The target was a lipoprotein from Acinetobacter, or possibly one domain of it.

Target sequence: MKKILGLTILISSSCTFAASNEGIEQGIRSYSLLHGVNTAEANKALFLEANRDSALDAIEEEFKGRIAGIYIENLPTYKIVVRVKGYGQNEKRNIVVGNAISKGDLPIDIQYGTKESREEAISQINKALKLVKNYFYTIQTVSYNEKNGNIVVEVKGKSTVKNLKKVDEIQSLWNNPNLPIEIKFVSWSIKPL

Starting minibinder: MNSFGELVLGNMSKEEALKIYKQLKEKYLDGKPENSLFKKIEYKEENIDGEIYQIISLEKKLR

Predicted starting complex, target first:
């Protein structure tokens, strides 16, 4: 039986393109078409995406130990959302990014109120795996979704009535509303290349 | 976007799992580190209720 290495658990479509005039313009058009924004907004979004790392590093340091997730919203404009454990007043920031020649303002929304950090969530992945393995032999991946704040377990199989009953029992036994488990059925399995 | 995940290589031998681990490191860490999606790729064995699992942990860069 062949096992298929079909999954990168990061289903982010990171478009890496060559830094050429045609490559840049193709990226702008692709972003504009994908998200339904004009080319000026697409150009701004791609610039921010290419230059965001220093701002993200600063956010990671400021909220070290309290970050529950970081994700991108593309609409209506490109911005980064940071979910933070603990109470606070939600903030809207702009952080200057880029270099001496070309600069832009990166919008960052800080959202407080989450109950668990991503480190606390990730520390529970083995417990989630131990629970799910009692119901499914065909677990392919287990991961943490930073946007939704849940554990995602991908299992090779179909969403039959029998399998959905197993999912219901898993979720009942897990019983953690601050860190839900989502079971996804996939048609592939991991294999050597 | 998931920042952390594990490949669970259930019925795979240790040798096959290590081959996958090496391939992932070469593709995503050792070849072009400035373009890599992952800041950390680790291999481990886990004993889960008497069954040995070969696991590759992936930690995504914040990009």
């Amino acid at each position: 039986m062949k096992k298929i290495l079909g999954l990168t658990i990061l289903i982010s479509s990171s478009c890496t393109f060559a830094a050429s005039n045609e490559g840049i313009e193709q990226g702008i058009r692709s972003y504009s078409l994908l998200h339904g924004v004009n080319t000026a907004e697409a150009n701004k979004a791609l610039f921010l995406e290419a230059n965001r790392d220093s701002a993200l590093d600063a956010i990671e340091e400021e909220f070290k130990g309290r970050i529950a997730g970081i994700y991108i919203e593309n609409l209506p404009t490109y911005k980064i959302v940071v979910r933070v454990k603990g109470y606070g007043q939600n903030e809207k920031r702009n952080i200057v990014v880029g270099n001496a020649i070309s600069k832009g303002d990166l919008p960052i929304d800080i959202q407080y109120g989450t109950k668990e950090s991503r480190e606390e969530a990730i520390s529970q992945i083995n417990k989630a795996l131990k629970l799910v393995k009692n119901y499914f032999y065909t677990i392919q991946t287990v991961s943490y979704n930073e946007k939704n704040g849940n554990i995602v377990v991908e299992v090779k199989g179909k969403s039959t009535v029998k399998n959905l009953k197993k999912v219901d029992e898993i979720q009942s036994l897990w019983n953690n509303p601050n860190l839900p488990i989502e079971i996804k059925f996939v048609s592939w399995s991991i294999k050597p290349l | 976007m998931n920042s952390f995940g594990e490949l669970v290589l259930g019925n795979m031998s240790k040798e096959e799992a290590l081959k996958i681990y090496k391939q992932l490191k070469e593709k995503y860490l050792d070849g072009k580190p400035e373009n890599s999606l992952f800041k950390k790729i680790e291999y481990k064995e886990e004993n889960i209720d008497g069954e040995i699992y070969q696991i590759i942990s992936l930690e995504k860069k914040l990009r």

Every structure and binding outcome described here was predicted by computer rather than measured.

The first mutant changed Y to F at position 53, in the binder's third strand, where tyrosine rested against target K133. Predicted binding was essentially unchanged, and the substitution was not kept. Phenylalanine met the same lysine, suggesting that the hydroxyl was dispensable.

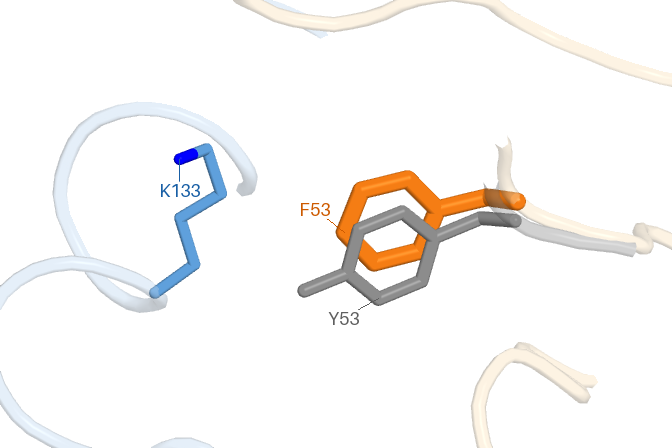
Y to F at position 53 beside target K133, with the old side chain gray, the new one orange and target residues blue. Dashes in these pictures mark polar contacts in a single prediction; the text follows the consensus of the predictions, so the two can differ.

The substitution L to R at position 62 replaced a loop leucine that lay against target L56, E60 and I70. It brought neither a predicted gain nor a loss, so the starting sequence remained the working design. Arginine only grazed target L56, D57 and E60, but new contacts from binder L24 and L37 may have compensated.

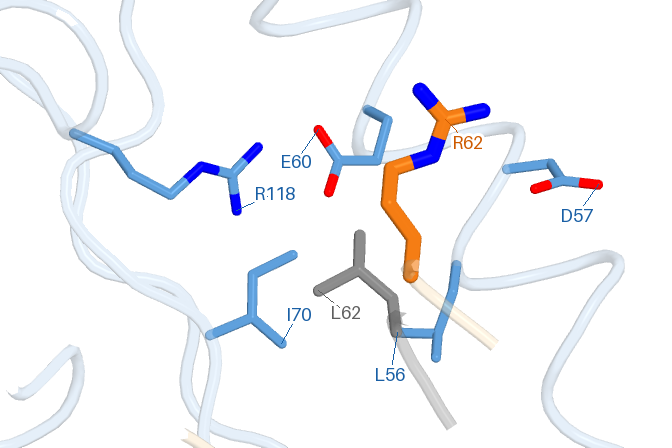
L to R at position 62, with target L56, D57, E60 and I70.

The next mutant carried E to D at positions 6 and 16. Binder E6, in the first strand, shared a backbone hydrogen bond with target V142, while helical E16 brushed target P192. Predicted binding held level, and neither substitution was retained. D6 preserved the backbone bond, and D16 settled against P192.

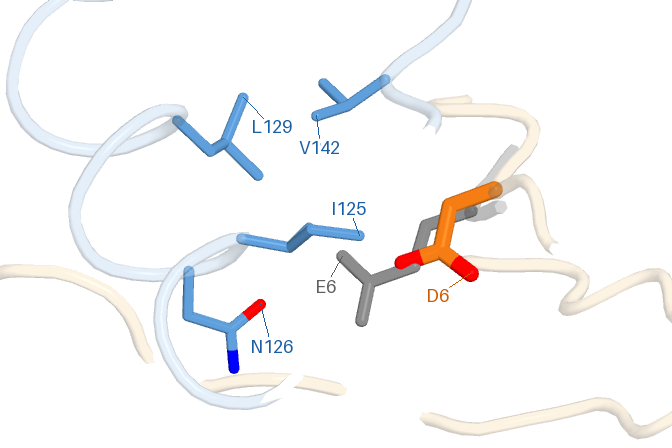
E to D at position 6, with target I125, N126, L129 and V142.

At the binder's C-terminus, R to Q at position 63 removed an arginine whose backbone hydrogen-bonded to target R52, with the two positive charges close together. This was predicted to strengthen binding, and the mutant became the working design. Glutamine only skimmed target S13 and I72, so relief of charge repulsion was a plausible cause.

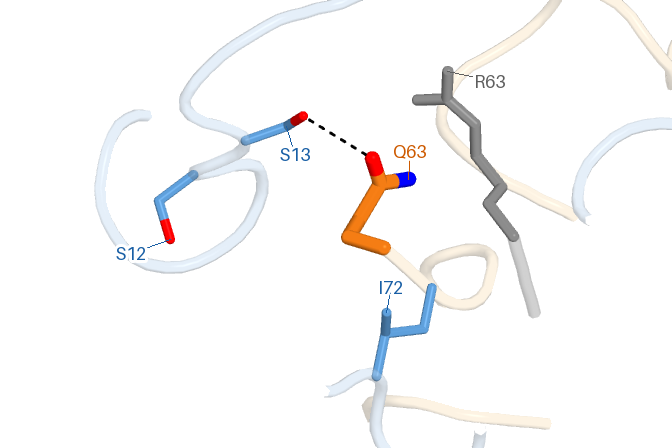
R to Q at position 63 near target S13 and I72, with the old binder laid onto the new pose.

L to I at position 9 was paired with K to H at position 27. First-strand L9 had leaned on target I190, and helical K27 had no steady partner. A large predicted loss followed, and both were discarded. I9 scarcely reached I190, H27 met target M1, and binder L7 and V8 lost contacts with target L10 and T141, respectively. Branching nearer the backbone may have disturbed the strand, though neither substitution was tested alone.

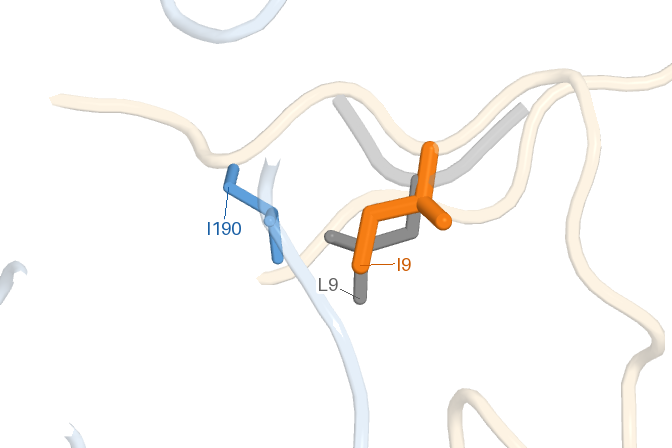
L to I at position 9, with target I190.

Another first-strand mutant combined S to D at position 3 with F to M at position 4. S3 had lightly touched target Y144 and E146, while F4 nestled against target I122 and I125 and shared a backbone hydrogen bond with Y144. The pair was predicted to weaken binding greatly and was dropped. No reliable pose emerged, but placing an acid near E146 or losing the aromatic ring could have contributed.

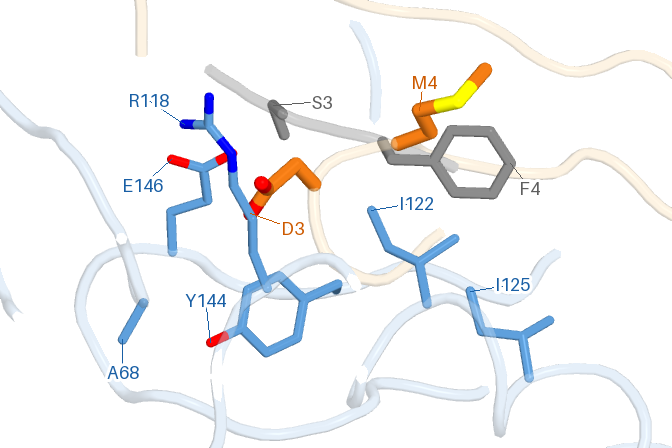
S to D at position 3 and F to M at position 4, laid onto the earlier pose near target I122, I125, Y144 and E146.

S to N at position 3 came with Y to I at position 53, altering the serine near target Y144 and E146 and the tyrosine on target K133. The result was a predicted gain, and both entered the working design. The new residues kept much the same contacts, while binder E46 gained a hydrogen bond to target N126. The contacts did not reveal which substitution mattered.

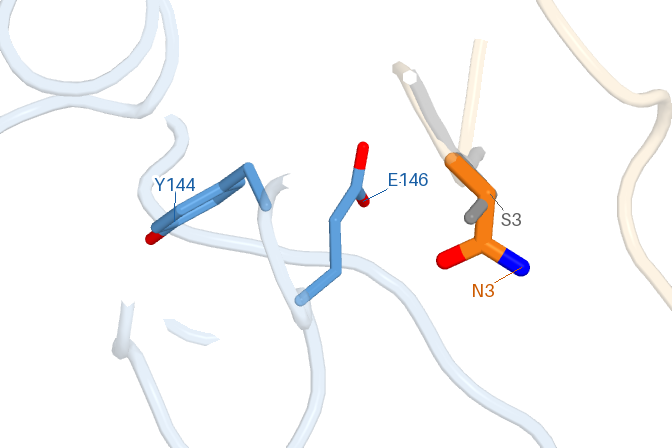
S to N at position 3, with target Y144 and E146.

M to R at position 1 and I to Q at position 53 replaced side chains lying against target R118 and K133, respectively. Binding was predicted to weaken sharply, and the working design stood. The mutant could not be placed with confidence. Repulsion from R118 and poorer nonpolar packing on K133 were both possible explanations.

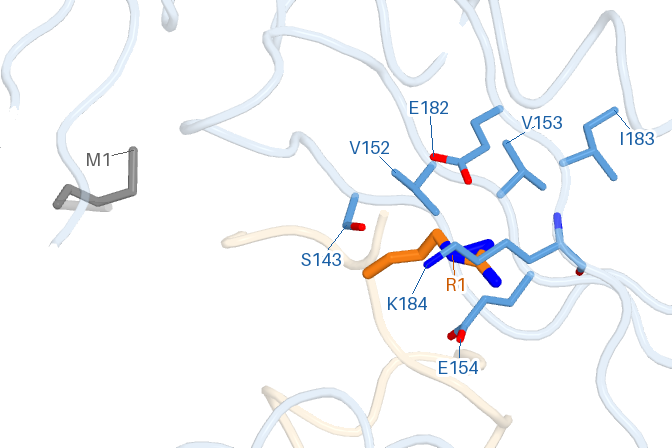
M to R at position 1, laid onto the earlier pose with target S143, E154, E182 and K184.

E to D at position 6 was then tried alone, at the residue whose backbone paired with target V142. It gave a predicted loss and was set aside. The backbone bond survived, leaving no clear explanation in the contacts. Since the earlier double mutant had been neutral, the cost of this shorter acid apparently depended on the surrounding sequence.

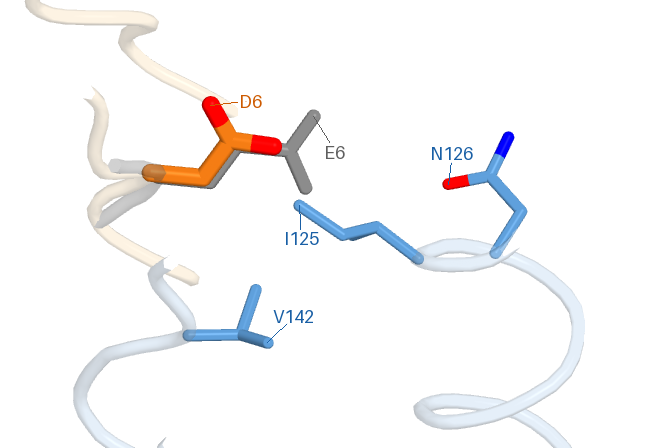
E to D at position 6, with target I125, N126 and V142.

F to R at position 4 exchanged the ring that covered target I122 and I125. The substitution was predicted to weaken binding, so phenylalanine stayed. Arginine retained contact with I122 and the backbone bond to target Y144 but lost I125, suggesting that a flexible, charged chain fitted this hydrophobic patch less well.

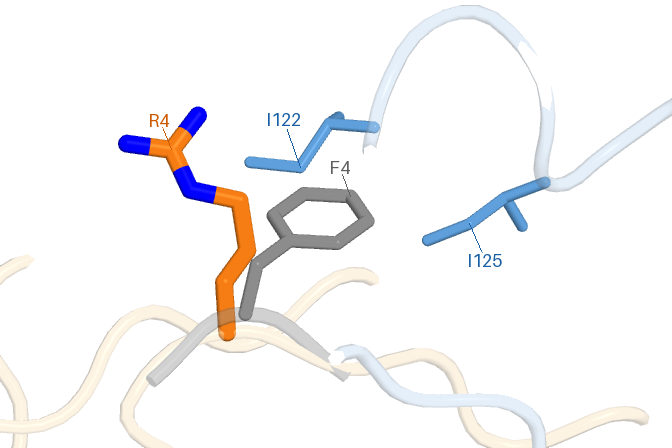
F to R at position 4, with target I122 and I125.

I to D at position 53 put an acid where isoleucine had touched target K133. The predicted loss was large, and the mutant was rejected. Although a salt bridge might have seemed likely, no dependable pose was found. The position probably needed nonpolar bulk against the lysine's hydrocarbon stem, which tyrosine, phenylalanine and isoleucine all supplied.

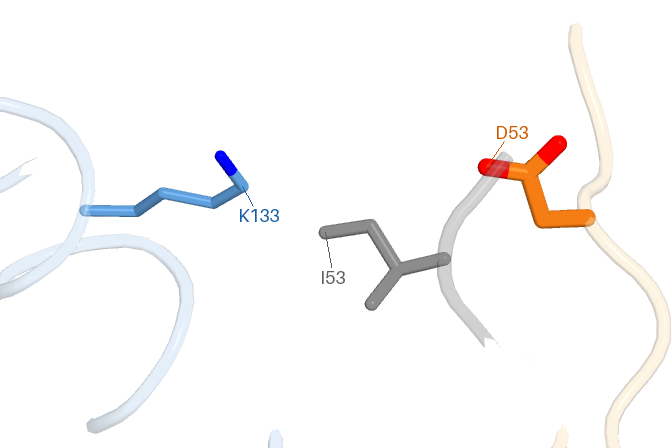
I to D at position 53, laid onto the earlier pose beside target K133.

A triple mutant made I to V at positions 48 and 53 and L to F at position 62. Second-strand I48 had contacted target L129 and K130, I53 lay on target K133, and L62 by now sat among target R52, L56, I70, Y71 and I72. Together they were predicted to weaken binding greatly, and none was kept. V48 traded L129 for K133, V53 hardly reached K133, and F62 lost Y71 and a backbone hydrogen bond to R52. Looser packing at several sites may have added up.

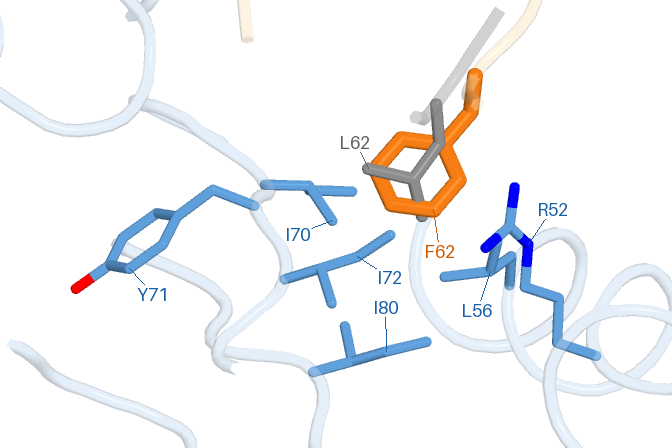
L to F at position 62, with target R52, L56, I70, Y71 and I72.

M to V at position 12 shortened a loop residue that rested on target P192. Predicted binding hardly moved, and methionine was retained. Valine gave up P192 and only brushed target I190, implying that the methionine's contact contributed little.

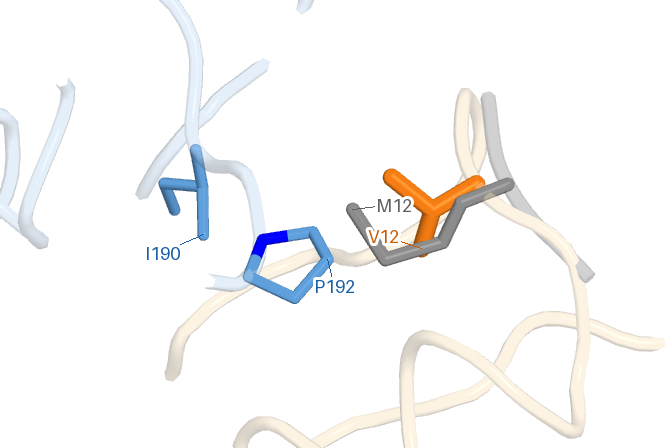
M to V at position 12, with target I190 and P192.

E to I at position 6, I to V at position 20 and L to D at position 62 were made together. E6 had paired with the backbone of target V142, helical I20 met target K191 and P192, and L62 occupied the patch around target L56 and I70. A large predicted loss ruled out the mutant, which had no trustworthy pose. A carboxylate in that largely hydrophobic patch was a plausible but unisolated cause.

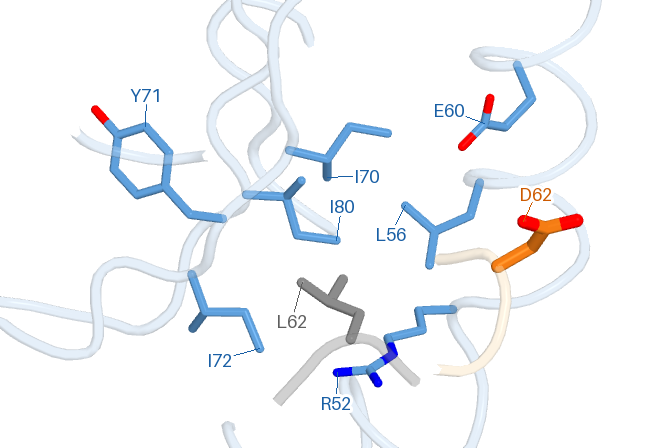
L to D at position 62, laid onto the earlier pose among target R52, L56, E60, I70 and I72.

I to L at position 48 reshaped the side chain against target L129 and K130. With no appreciable predicted change, the working design kept isoleucine. Leucine held both contacts and added target K133, so either hydrophobic isomer seemed to fit.

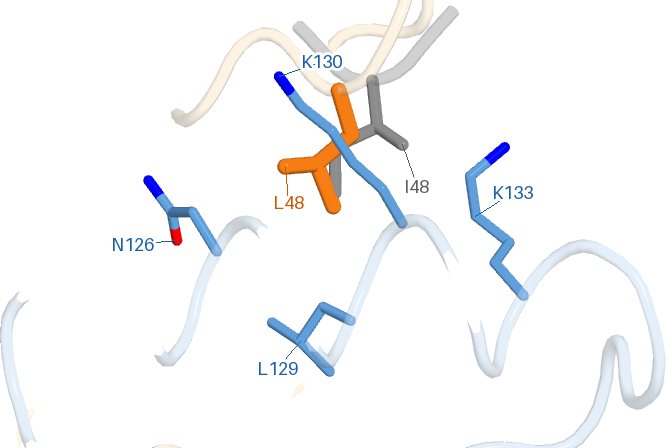
I to L at position 48, with target L129, K130 and K133.

Another mutant joined E to K at position 6, G to N at position 10 and S to Q at position 36. E6 had its backbone bond to target V142, whereas the two loop residues had no steady target contact. The combination was predicted to strengthen binding and was adopted. K6 kept the backbone bond, lay along target I125 and V142, and hydrogen-bonded to target N126. N10 bonded to the backbone of target I139, while Q36 remained without a partner. K6 and N10 were thus the likelier contributors, though their effects were not separated.

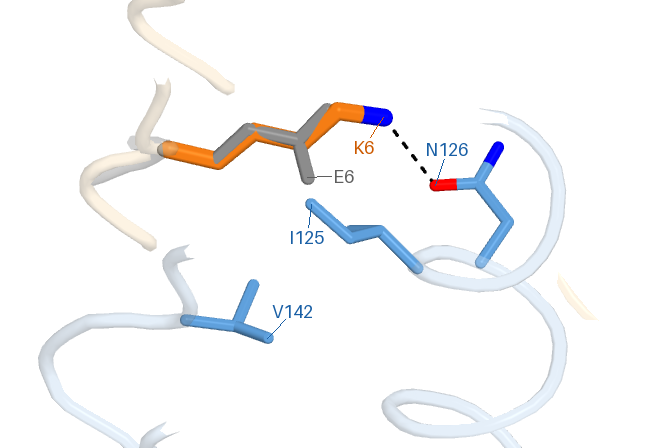
E to K at position 6, with target I125, N126 and V142.

That mutant was the best design overall, carrying N3, K6, N10, Q36, I53 and Q63. It showed a large predicted gain over the start and a confidently modelled interface.

Final sequence: MNNFGKLVLNNMSKEEALKIYKQLKEKYLDGKPENQLFKKIEYKEENIDGEIIQIISLEKKLQ

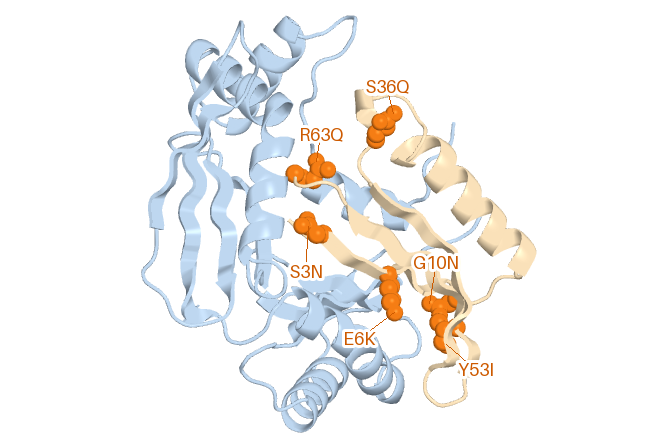
The final complex, with the target pale blue, the binder pale orange and side chains that differ from the start as orange spheres.

The predictions favored a binder whose first strand paired, through the backbone at positions 4, 6 and 8, with target Y144, V142 and Q140. Hydrophobic side chains supported that pairing: binder F4 on target I122 and I125, V8 on target L129 and I139, and L7 and L9 on target I190. Isoleucine or leucine suited binder position 48, isoleucine or an aromatic ring suited 53, and leucine at 62 filled the patch around target L56 and I70. The favored polar residues were a neutral glutamine at 63 and, as part of a combination, lysine at 6 and asparagine at 10. The predictions argued against arginine at 4 or 63, aspartate at 53 and, in the later background, aspartate at 6. Isoleucine at 9, valines at 48 and 53, and aspartate at 62 also warranted caution, although their predicted losses arose only alongside other substitutions.